Side-chain swaps in a minibinder against IMPL1

The target is the chloroplastic phosphatase IMPL1 from Arabidopsis thaliana.

Target sequence: VLSEVSDQTRYPRIGAKTTGTISPAHLLEVVELAAKTGAEVVMEAVNKPRNITYKGLSDLVTDTDKASEAAILEVVKKNFSDHLILGEEGGIIGDSSSDYLWCIDPLDGTTNFAHGYPSFAVSVGVLYRGNPAAASVVEFVGGPMCWNTRTFSATAGGGALCNGQKIHVSKTDAVERALLITGFGYEHDDAWSTNMELFKEFTDVSRGVRRLGAAAVDMCHVALGIAESYWEYRLKPWDMAAGVLIVEEAGGAVTRMDGGKFSVFDRSVLVSNGVLHPKLLERIAPATENLKSKGIDFSLWFKPEDYHTEL

Starting binder sequence: SPELKEKAEELQEQARELWQRAYWLDLEGDYEEALELYKEAIELLLQALRLETDPWRRRHIERRIEIYMQYAEHLKELIEEEAEQ

Predicted structure:
């Protein structure tokens, strides 16, 4: 923990200090518009007859992902022609010197989407000089025969919203009363094994740990106050950029899993209701330090060379 | 026509200005004034929609209206709840 923060600001803020030349309201409108536009593509797809073959489902996921991305990018480009986009391969799309970089996950939770399991989303975040400035996540709920959405959003300093209504993290102050969430990648490496141990240990001491399968949704549930924490190793910027701002603006805490200051370009995140953050780190941070001693570095992994930040 | 396209864009910019003012009033808790500005912004977007003929641009305006309506309807609920107390 940084020595200069007060008890009520124990962890450094991760959101931008300003939204720059574009007002918070303007950015908010465009991130919500972009996320809702992508979500319309996804909603159309969930209402189509399902093809039960493996190839048919794989094509549906791929087609939906690409169509959602295209729709989102068209909104961003129409409103902000010079803004930069973070590409799937880590490079910058765009040739301007803009301070604004968009991190977009056009379909978070693709396995859940393919199965019709109601936990997936469209996630849109925009960074100003490397720090989250505005965010929107459109969550799919209900499931087959009952699909619906709700929209989470935030601007740096403007608070977090769900369907336009202000939201706040929970006030739960004991791990034994907490509902926790985590996720696992497909590779069974040391980070995966470490997180399986964390999953086991926290299951024994909390009300349970969920493995729901959509990072942006998980963070929105913490911001909404219906879960107390979410952590995961090896995420990418588009998995995290929107959700972390929404949690912070809902009054939560955001760090790396080693307790250090979070950057969207890091490869680990711990978000919580704040009150529980130190208690969670008592177990999570040593586990993460052990991974670092094995040569696994989660810091600033995915920072593009040609996008200026003060990180 | 170029004149109608320009007018539709002007109306949308005016709506954005009202949206920005309403946003700050909403955050400060001045719900009745914020609601009136949301309503005015929506009216401007409806006027822009009536001038716009391109289907993609029309859908863009409709989506903005939907967003503004969501904020306005929530404020109406808050104002009604306060009046009942």
């Amino acid at each position: 923990v940084l020595s200069e923060v007060s008890d009520q600001t124990r962890y450094p803020r991760i959101g931008a200090k300003t939204t720059g030349t574009i007002s918070p309201a303007h950015l908010l409108e465009v991130v919500e518009l972009a996320a809702k536009t992508g979500a319309e593509v996804v909603m159309e797809a969930v209402n189509k007859p399902r093809n039960i073959t493996y190839k048919g489902l794989s094509d549906l996921v791929t087609d939906t992902d690409k169509a959602s991305e295209a729709a989102i990018l068209e909104v961003v480009k129409k409103n902000f022609s010079d803004h930069l986009i973070l590409g799937e391969e880590g490079g910058i799309i765009g040739d301007s010197s803009s301070d604004y970089l968009w991190c977009i996950d056009p379909l978070d939770g693709t396995t859940n989407f393919a199965h019709g399991y109601p936990s997936f989303a469209v996630s849109v975040g925009v960074l100003y000089r490397g720090n989250p400035a505005a965010a929107s996540v459109v969550e799919f709920v209900g499931g087959p025969m009952c699909w619906n959405t709700r929209t989470f959003s935030a601007t740096a300093g403007g608070g977090a919203l769900c369907n336009g209504q202000k939201i706040h993290v929970s006030k739960t102050d004991a791990v034994e009363r907490a509902l926790l969430i985590t996720g696992f990648g497909y590779e069974h490496d040391d980070a995966w094994s470490t997180n399986m141990e964390l999953f086991k240990e926290f299951t024994d001491v909390s009300r349970g740990v969920r493995r729901l399968g959509a990072a942006a949704v998980d963070m929105c549930h913490v911001a909404l106050g219906i879960a107390e924490s979410y952590w995961e190793y090896r995420l990418k910027p588009w998995d995290m950029a929107a959700g972390v701002l929404i949690v912070e603006e809902a009054g939560g805490a955001v760090t790396r899993m080693d307790g250090g200051k979070f950057s969207v370009f890091d490869r680990s995140v711990l978000v919580s209701n704040g009150v529980l953050h130190p208690k969670l780190l008592e177990r999570i941070a040593p586990a993460t330090e052990n991974l670092k001693s094995k040569g696994i570095d989660f810091s600033l992994w995915f920072k593009p060379e040609d996008y200026h930040t003060e990180l | 026509s170029p004149e109608l396209k320009e007018k539709a864009e002007e109306l949308q910019e005016q709506a954005r200005e009202l949206w920005q003012r309403a946003y700050w009033l909403d955050l400060e808790g001045d719900y009745e004034e914020a609601l009136e500005l949301y309503k005015e912004a929506i009216e401007l977007l409806l006027q822009a929609l009536r001038l716009e003929t391109d289907p993609w641009r029309r859908r863009h305006i409709e989506r903005r209206i939907e967003i503004y309506m969501q904020y306005a309807e929530h404020l109406k609920e808050l104002i009604e709840e306060e009046a009942e107390q």

All structures and binding effects described here are computational predictions, and none rests on experimental measurement.

(1) The swap L27→Q is predicted to impair binding relative to the starting design, which serves as the template until a better design replaces it. In helix 1 of the binder, L27 rests against G158 in a target loop, whereas with glutamine the binder has no reliably modelled position. A nonpolar side chain probably suits this contact better than an amide that must shed water to make it. L27 is retained.

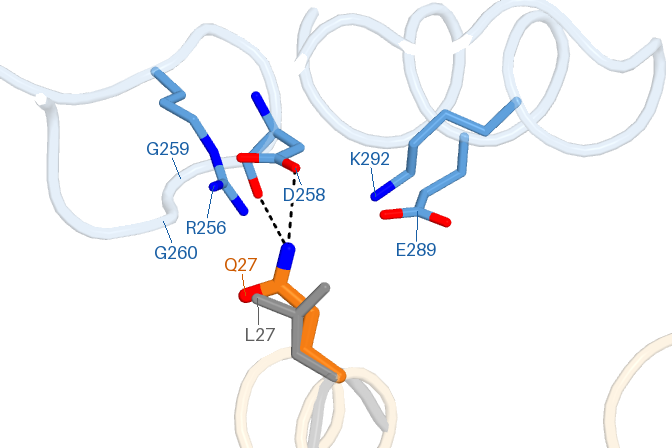
L27→Q with the template superposed on the new pose, showing the old side chain in gray, the new one in orange and target residues, including R256, D258 and E289, in blue. These views use one predicted model apiece and draw its polar contacts as dashes; some don't hold up in repeat predictions, and the text doesn't count them.

(2) R57→E, in helix 3, is predicted to stabilize the complex greatly. The arginine only grazes target K78, a residue of like charge, while the glutamate forms a salt bridge with it. The gain plausibly comes from turning a repulsion into an attraction. This design becomes the template.

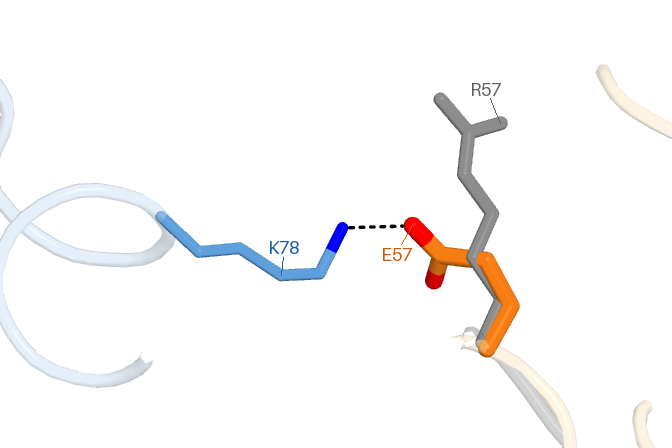
R57→E beside target K78.

(3) The design carrying Q20→V is computed to be strongly unfavorable. From helix 1, Q20 hydrogen-bonds to target S23 and lies against target A25; with valine, no dependable binding arrangement emerges. Valine cannot supply the hydrogen bond, and its branching close to the backbone is poorly suited to a helix, so either property may contribute. The template keeps Q20.

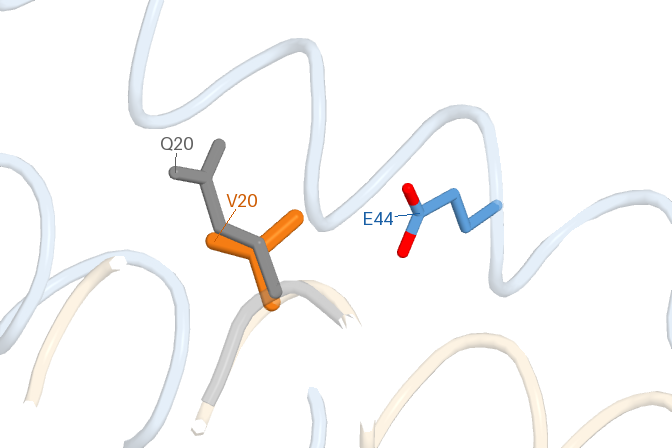
Q20→V and target E44, with the template overlaid on the new pose.

(4) A large destabilization of the complex is predicted for W56→D. The tryptophan, in helix 3, lies across target E74 and K78 and donates a hydrogen bond to E74. The aspartate design cannot be placed on the target with confidence. Aspartate lacks both the broad ring and the hydrogen-bond donor, and it would bring a negative charge toward E74, which together may account for the loss. W56 stays.

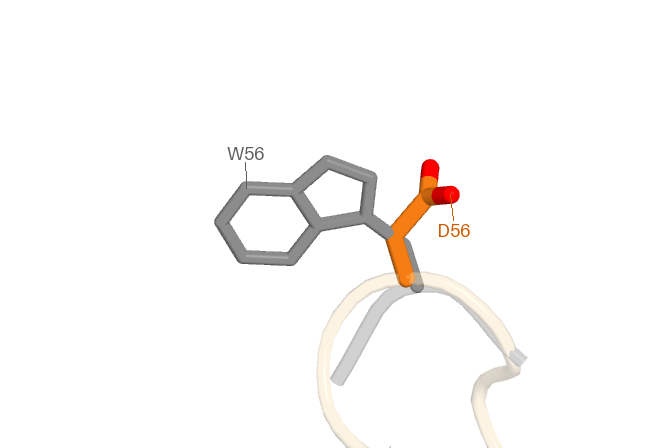
W56→D, with the template superposed on the new pose and no target residue near enough to draw.

(5) Q20→E is predicted to improve binding. Glutamate preserves the hydrogen bond to target S23 and the contact with target A25, while elsewhere binder H74 gains a contact with target G164. Since position 20 has the same partners as before, its contacts alone do not explain the gain. One possibility is that a carboxylate, with the same reach as the amide, accepts a stronger hydrogen bond from serine. The template now carries E20 and E57.

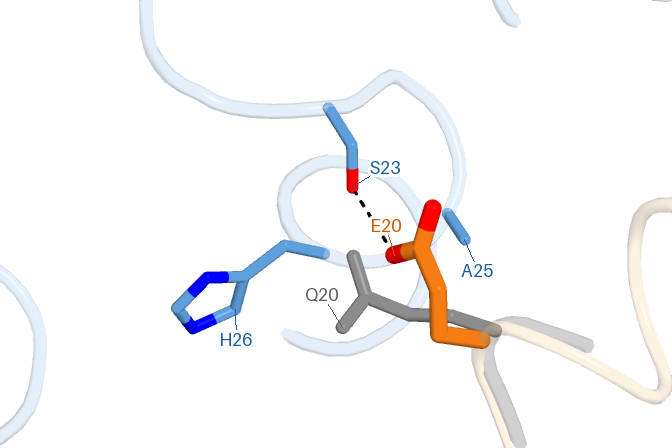
Q20→E with target S23, A25 and H26.

(6) With W19→L, predicted binding is essentially unchanged. In helix 1, W19 contacts target A25 and E29 and hydrogen-bonds to the backbone of A25, whereas leucine keeps only the E29 contact. In addition, binder H60 loses its contact with target L33, and binder R63 comes near the similarly charged target K36. That these changes cost so little suggests the tryptophan ring and its hydrogen bond are dispensable. The swap brings no advantage, however, and is not adopted.

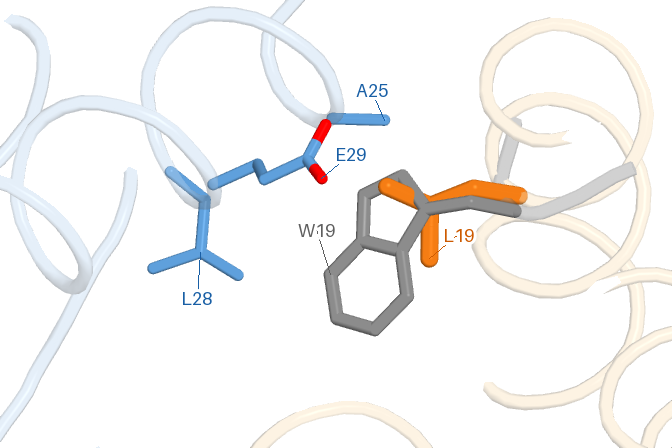
W19→L near target A25, L28 and E29.

(7) R59→K is computed to be roughly neutral. Either side chain reaches from helix 3 to form a salt bridge with target E40, so the positive charge appears to matter more than the group that bears it. Elsewhere, binder Q70 gains a hydrogen bond to target K36, and binder H60 no longer touches target L33 or K78. The template retains R59.

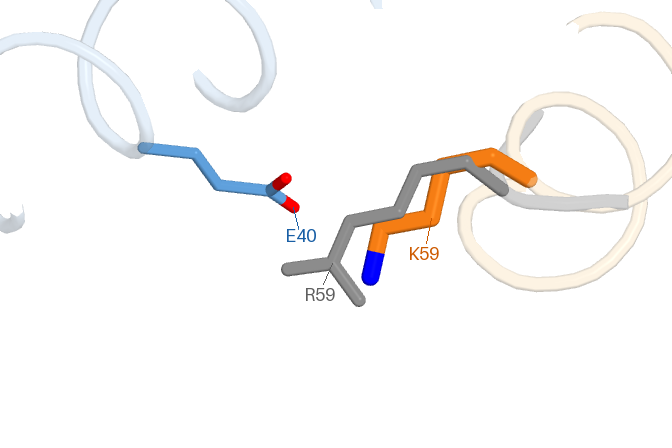
R59→K beside target E40.

(8) The charge reversal R64→E is predicted to impair binding severely. R64, in helix 3, forms a salt bridge with target E29 and leans on target L33, and its replacement leaves the binder without a well-defined place on the target. The likely cause is that glutamate sets one carboxylate against another where opposite charges had paired. The swap is discarded.

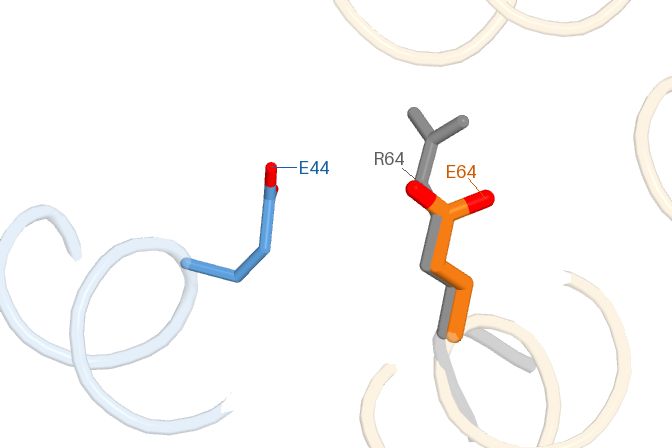
R64→E and target E44, with the template aligned to the new pose.

(9) W19→M is predicted to stabilize the complex. Methionine gives up the hydrogen bond to the backbone of target A25 but stays in contact with both A25 and E29, where leucine reaches only E29. Its flexible, unbranched chain may fit this stretch of target helix more comfortably than the rigid tryptophan ring, although the contacts do not establish why it does better. M19 joins E20 and E57 in the template.

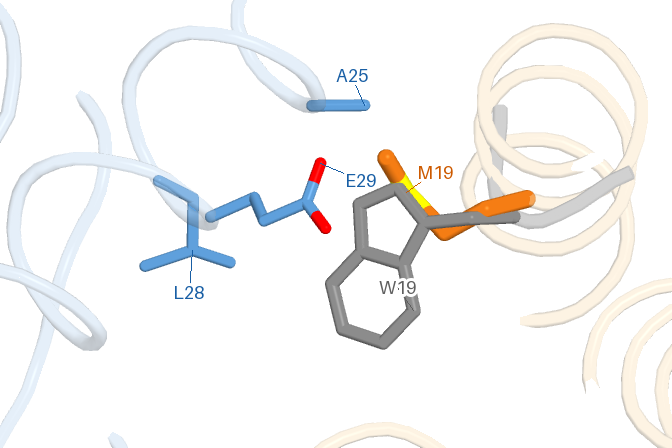
W19→M with target A25, L28 and E29.

(10) The swap W24→H is computed to be unfavorable. The tryptophan in helix 1 sits against target P24, while the histidine touches target T21 in a design that docks differently. Aromatic rings often pack well against proline, and the smaller, more polar histidine may be less able to hold that contact. W24 remains in the template.

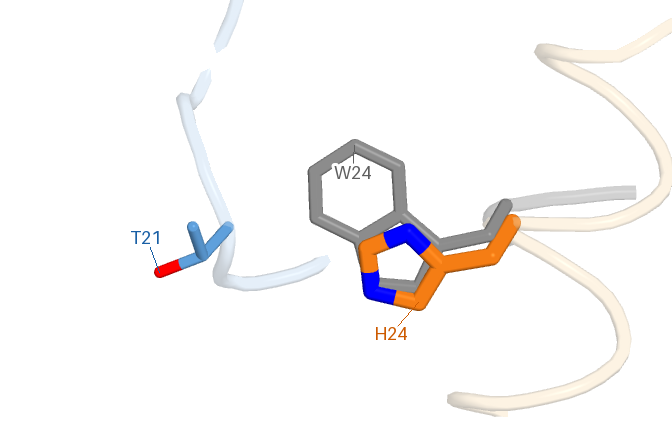
W24→H and target T21, with the template overlaid on the new pose.

(11) Y71→K is predicted to destabilize the complex. In helix 3, Y71 hydrogen-bonds to target E32 and nestles against E32, L161 and G164, whereas lysine makes only a salt bridge with E32. Binder R59 gains packing against target E40 and a salt bridge with target E44, while binder R16 loses its hydrogen bond to target H26. The added charge pairs apparently fail to compensate for the lost ring packing and hydrogen bonds, and Y71 is kept.

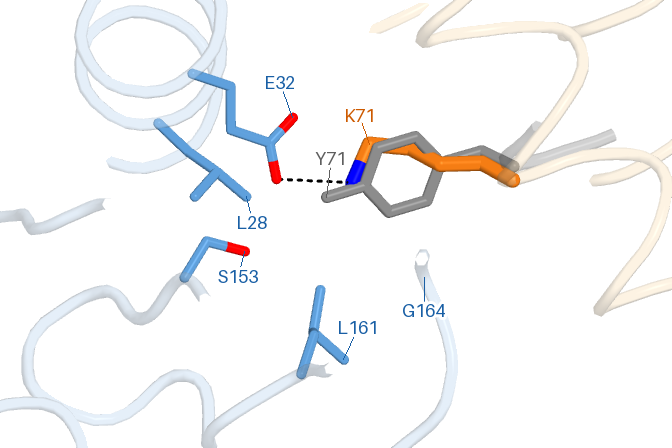
Y71→K among target L28, E32, S153, L161 and G164.

(12) The reversion E20→Q is predicted to impair binding sharply. Glutamate engages target S23 and A25, but with glutamine restored no trustworthy model of the complex is obtained. Glutamine does make both contacts in designs that carry W19, so the need for glutamate seems to depend on the neighboring residue. Perhaps the S23 hydrogen bond matters more once methionine has removed the bond from position 19 to the target backbone. The template keeps E20.

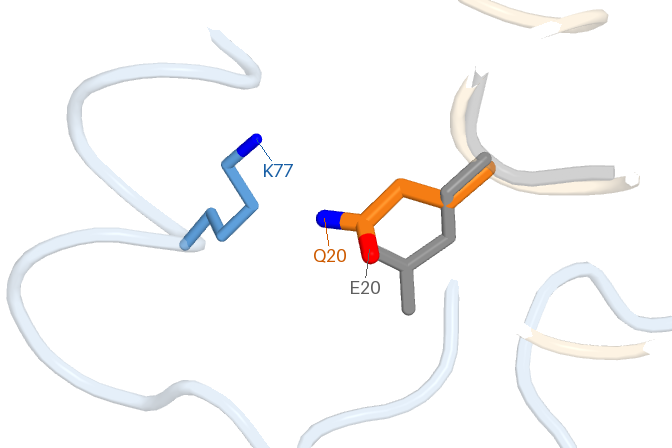
E20→Q and target K77, with the template superposed on the new pose.

(13) An unfavorable effect is computed for M19→N. The methionine's packing against target A25 and E29 gives way to a hydrogen bond between asparagine and target S23, and the binder sits differently. Taken with the tryptophan and leucine designs, this suggests that position 19 benefits more from nonpolar surface than from a short polar group. M19 is retained.

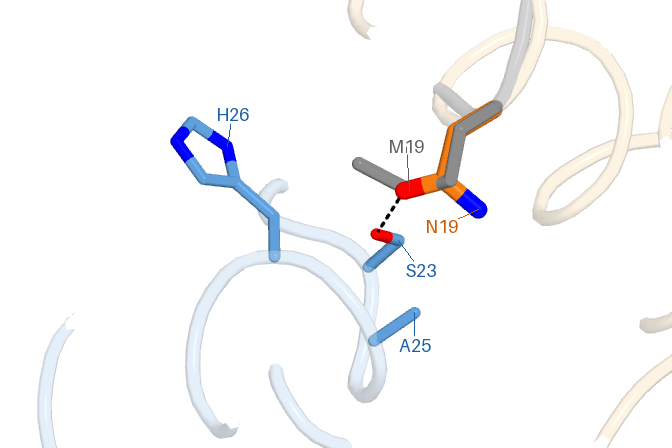
M19→N near target S23, A25 and H26, with the template aligned to the new pose.

(14) Y68→M is predicted to destabilize the complex substantially. The tyrosine, in helix 3, both rests on target E29 and hydrogen-bonds to it. Methionine makes only marginal contact with E29, and the binder shifts to another arrangement. The site probably depends on a rigid ring presenting a hydroxyl to the carboxylate, though this swap cannot separate the roles of ring and hydroxyl. The template is unchanged.

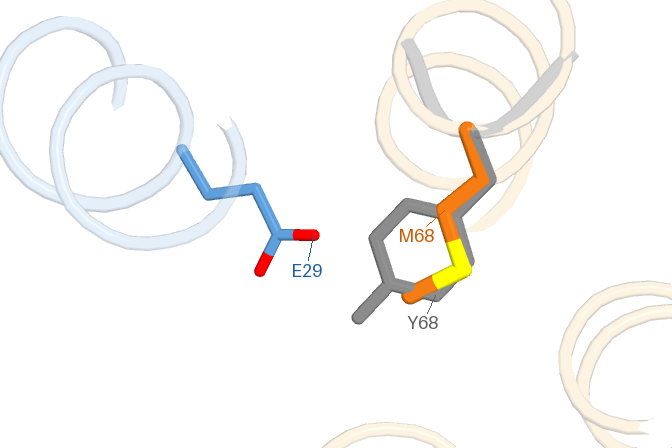
Y68→M and target E29, with the template overlaid on the new pose.

The best design overall is design 9, which combines W19→M, Q20→E and R57→E. It is predicted to bind far better than the starting design, and its interface is modelled with confidence.

Final binder sequence: SPELKEKAEELQEQARELMERAYWLDLEGDYEEALELYKEAIELLLQALRLETDPWERRHIERRIEIYMQYAEHLKELIEEEAEQ

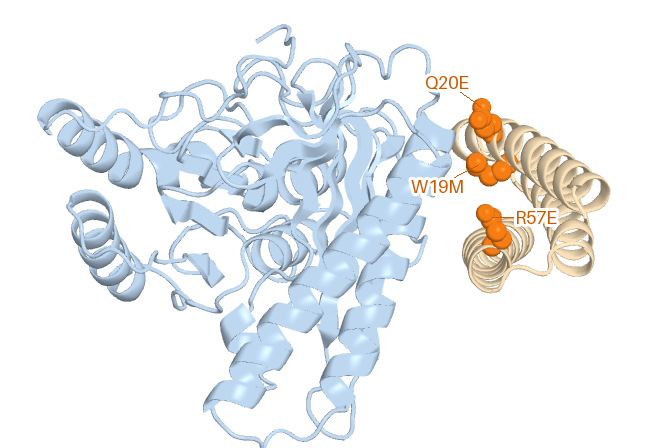
The whole final complex, with the target in pale blue, the binder in pale orange and the side chains that differ from the start (M19, E20 and E57) as orange spheres.

The predictions favor a binder that meets IMPL1 with helices 1 and 3. On helix 1, they favor a sizeable nonpolar residue at position 19 against target A25 and E29, with methionine the best of those tried, and a glutamate at position 20 to hydrogen-bond with target S23. They also favor keeping W24 on target P24 and L27 on target G158. On helix 3, the preferred residues include aromatics that both pack and hydrogen-bond to a target glutamate: W56 with E74, Y68 with E29 and Y71 with E32. Complementary charges accompany them, with E57 facing target K78, R64 facing target E29, and either arginine or lysine at position 59 facing target E40. Binder R16, Y23, R63, I67, Q70 and H74 also line the modelled interface, but their importance is untested.

The predictions disfavor like charges opposite target K78, E29 or E74, the tested replacements of the aromatics at positions 24, 56, 68 and 71, and polar amides at positions 19 and 27. At position 20 they disfavor valine, and also glutamine, particularly alongside M19. In these designs, a new salt bridge is computed to help where it replaces a like-charge contact, but not where it comes at the expense of a well-packed aromatic ring.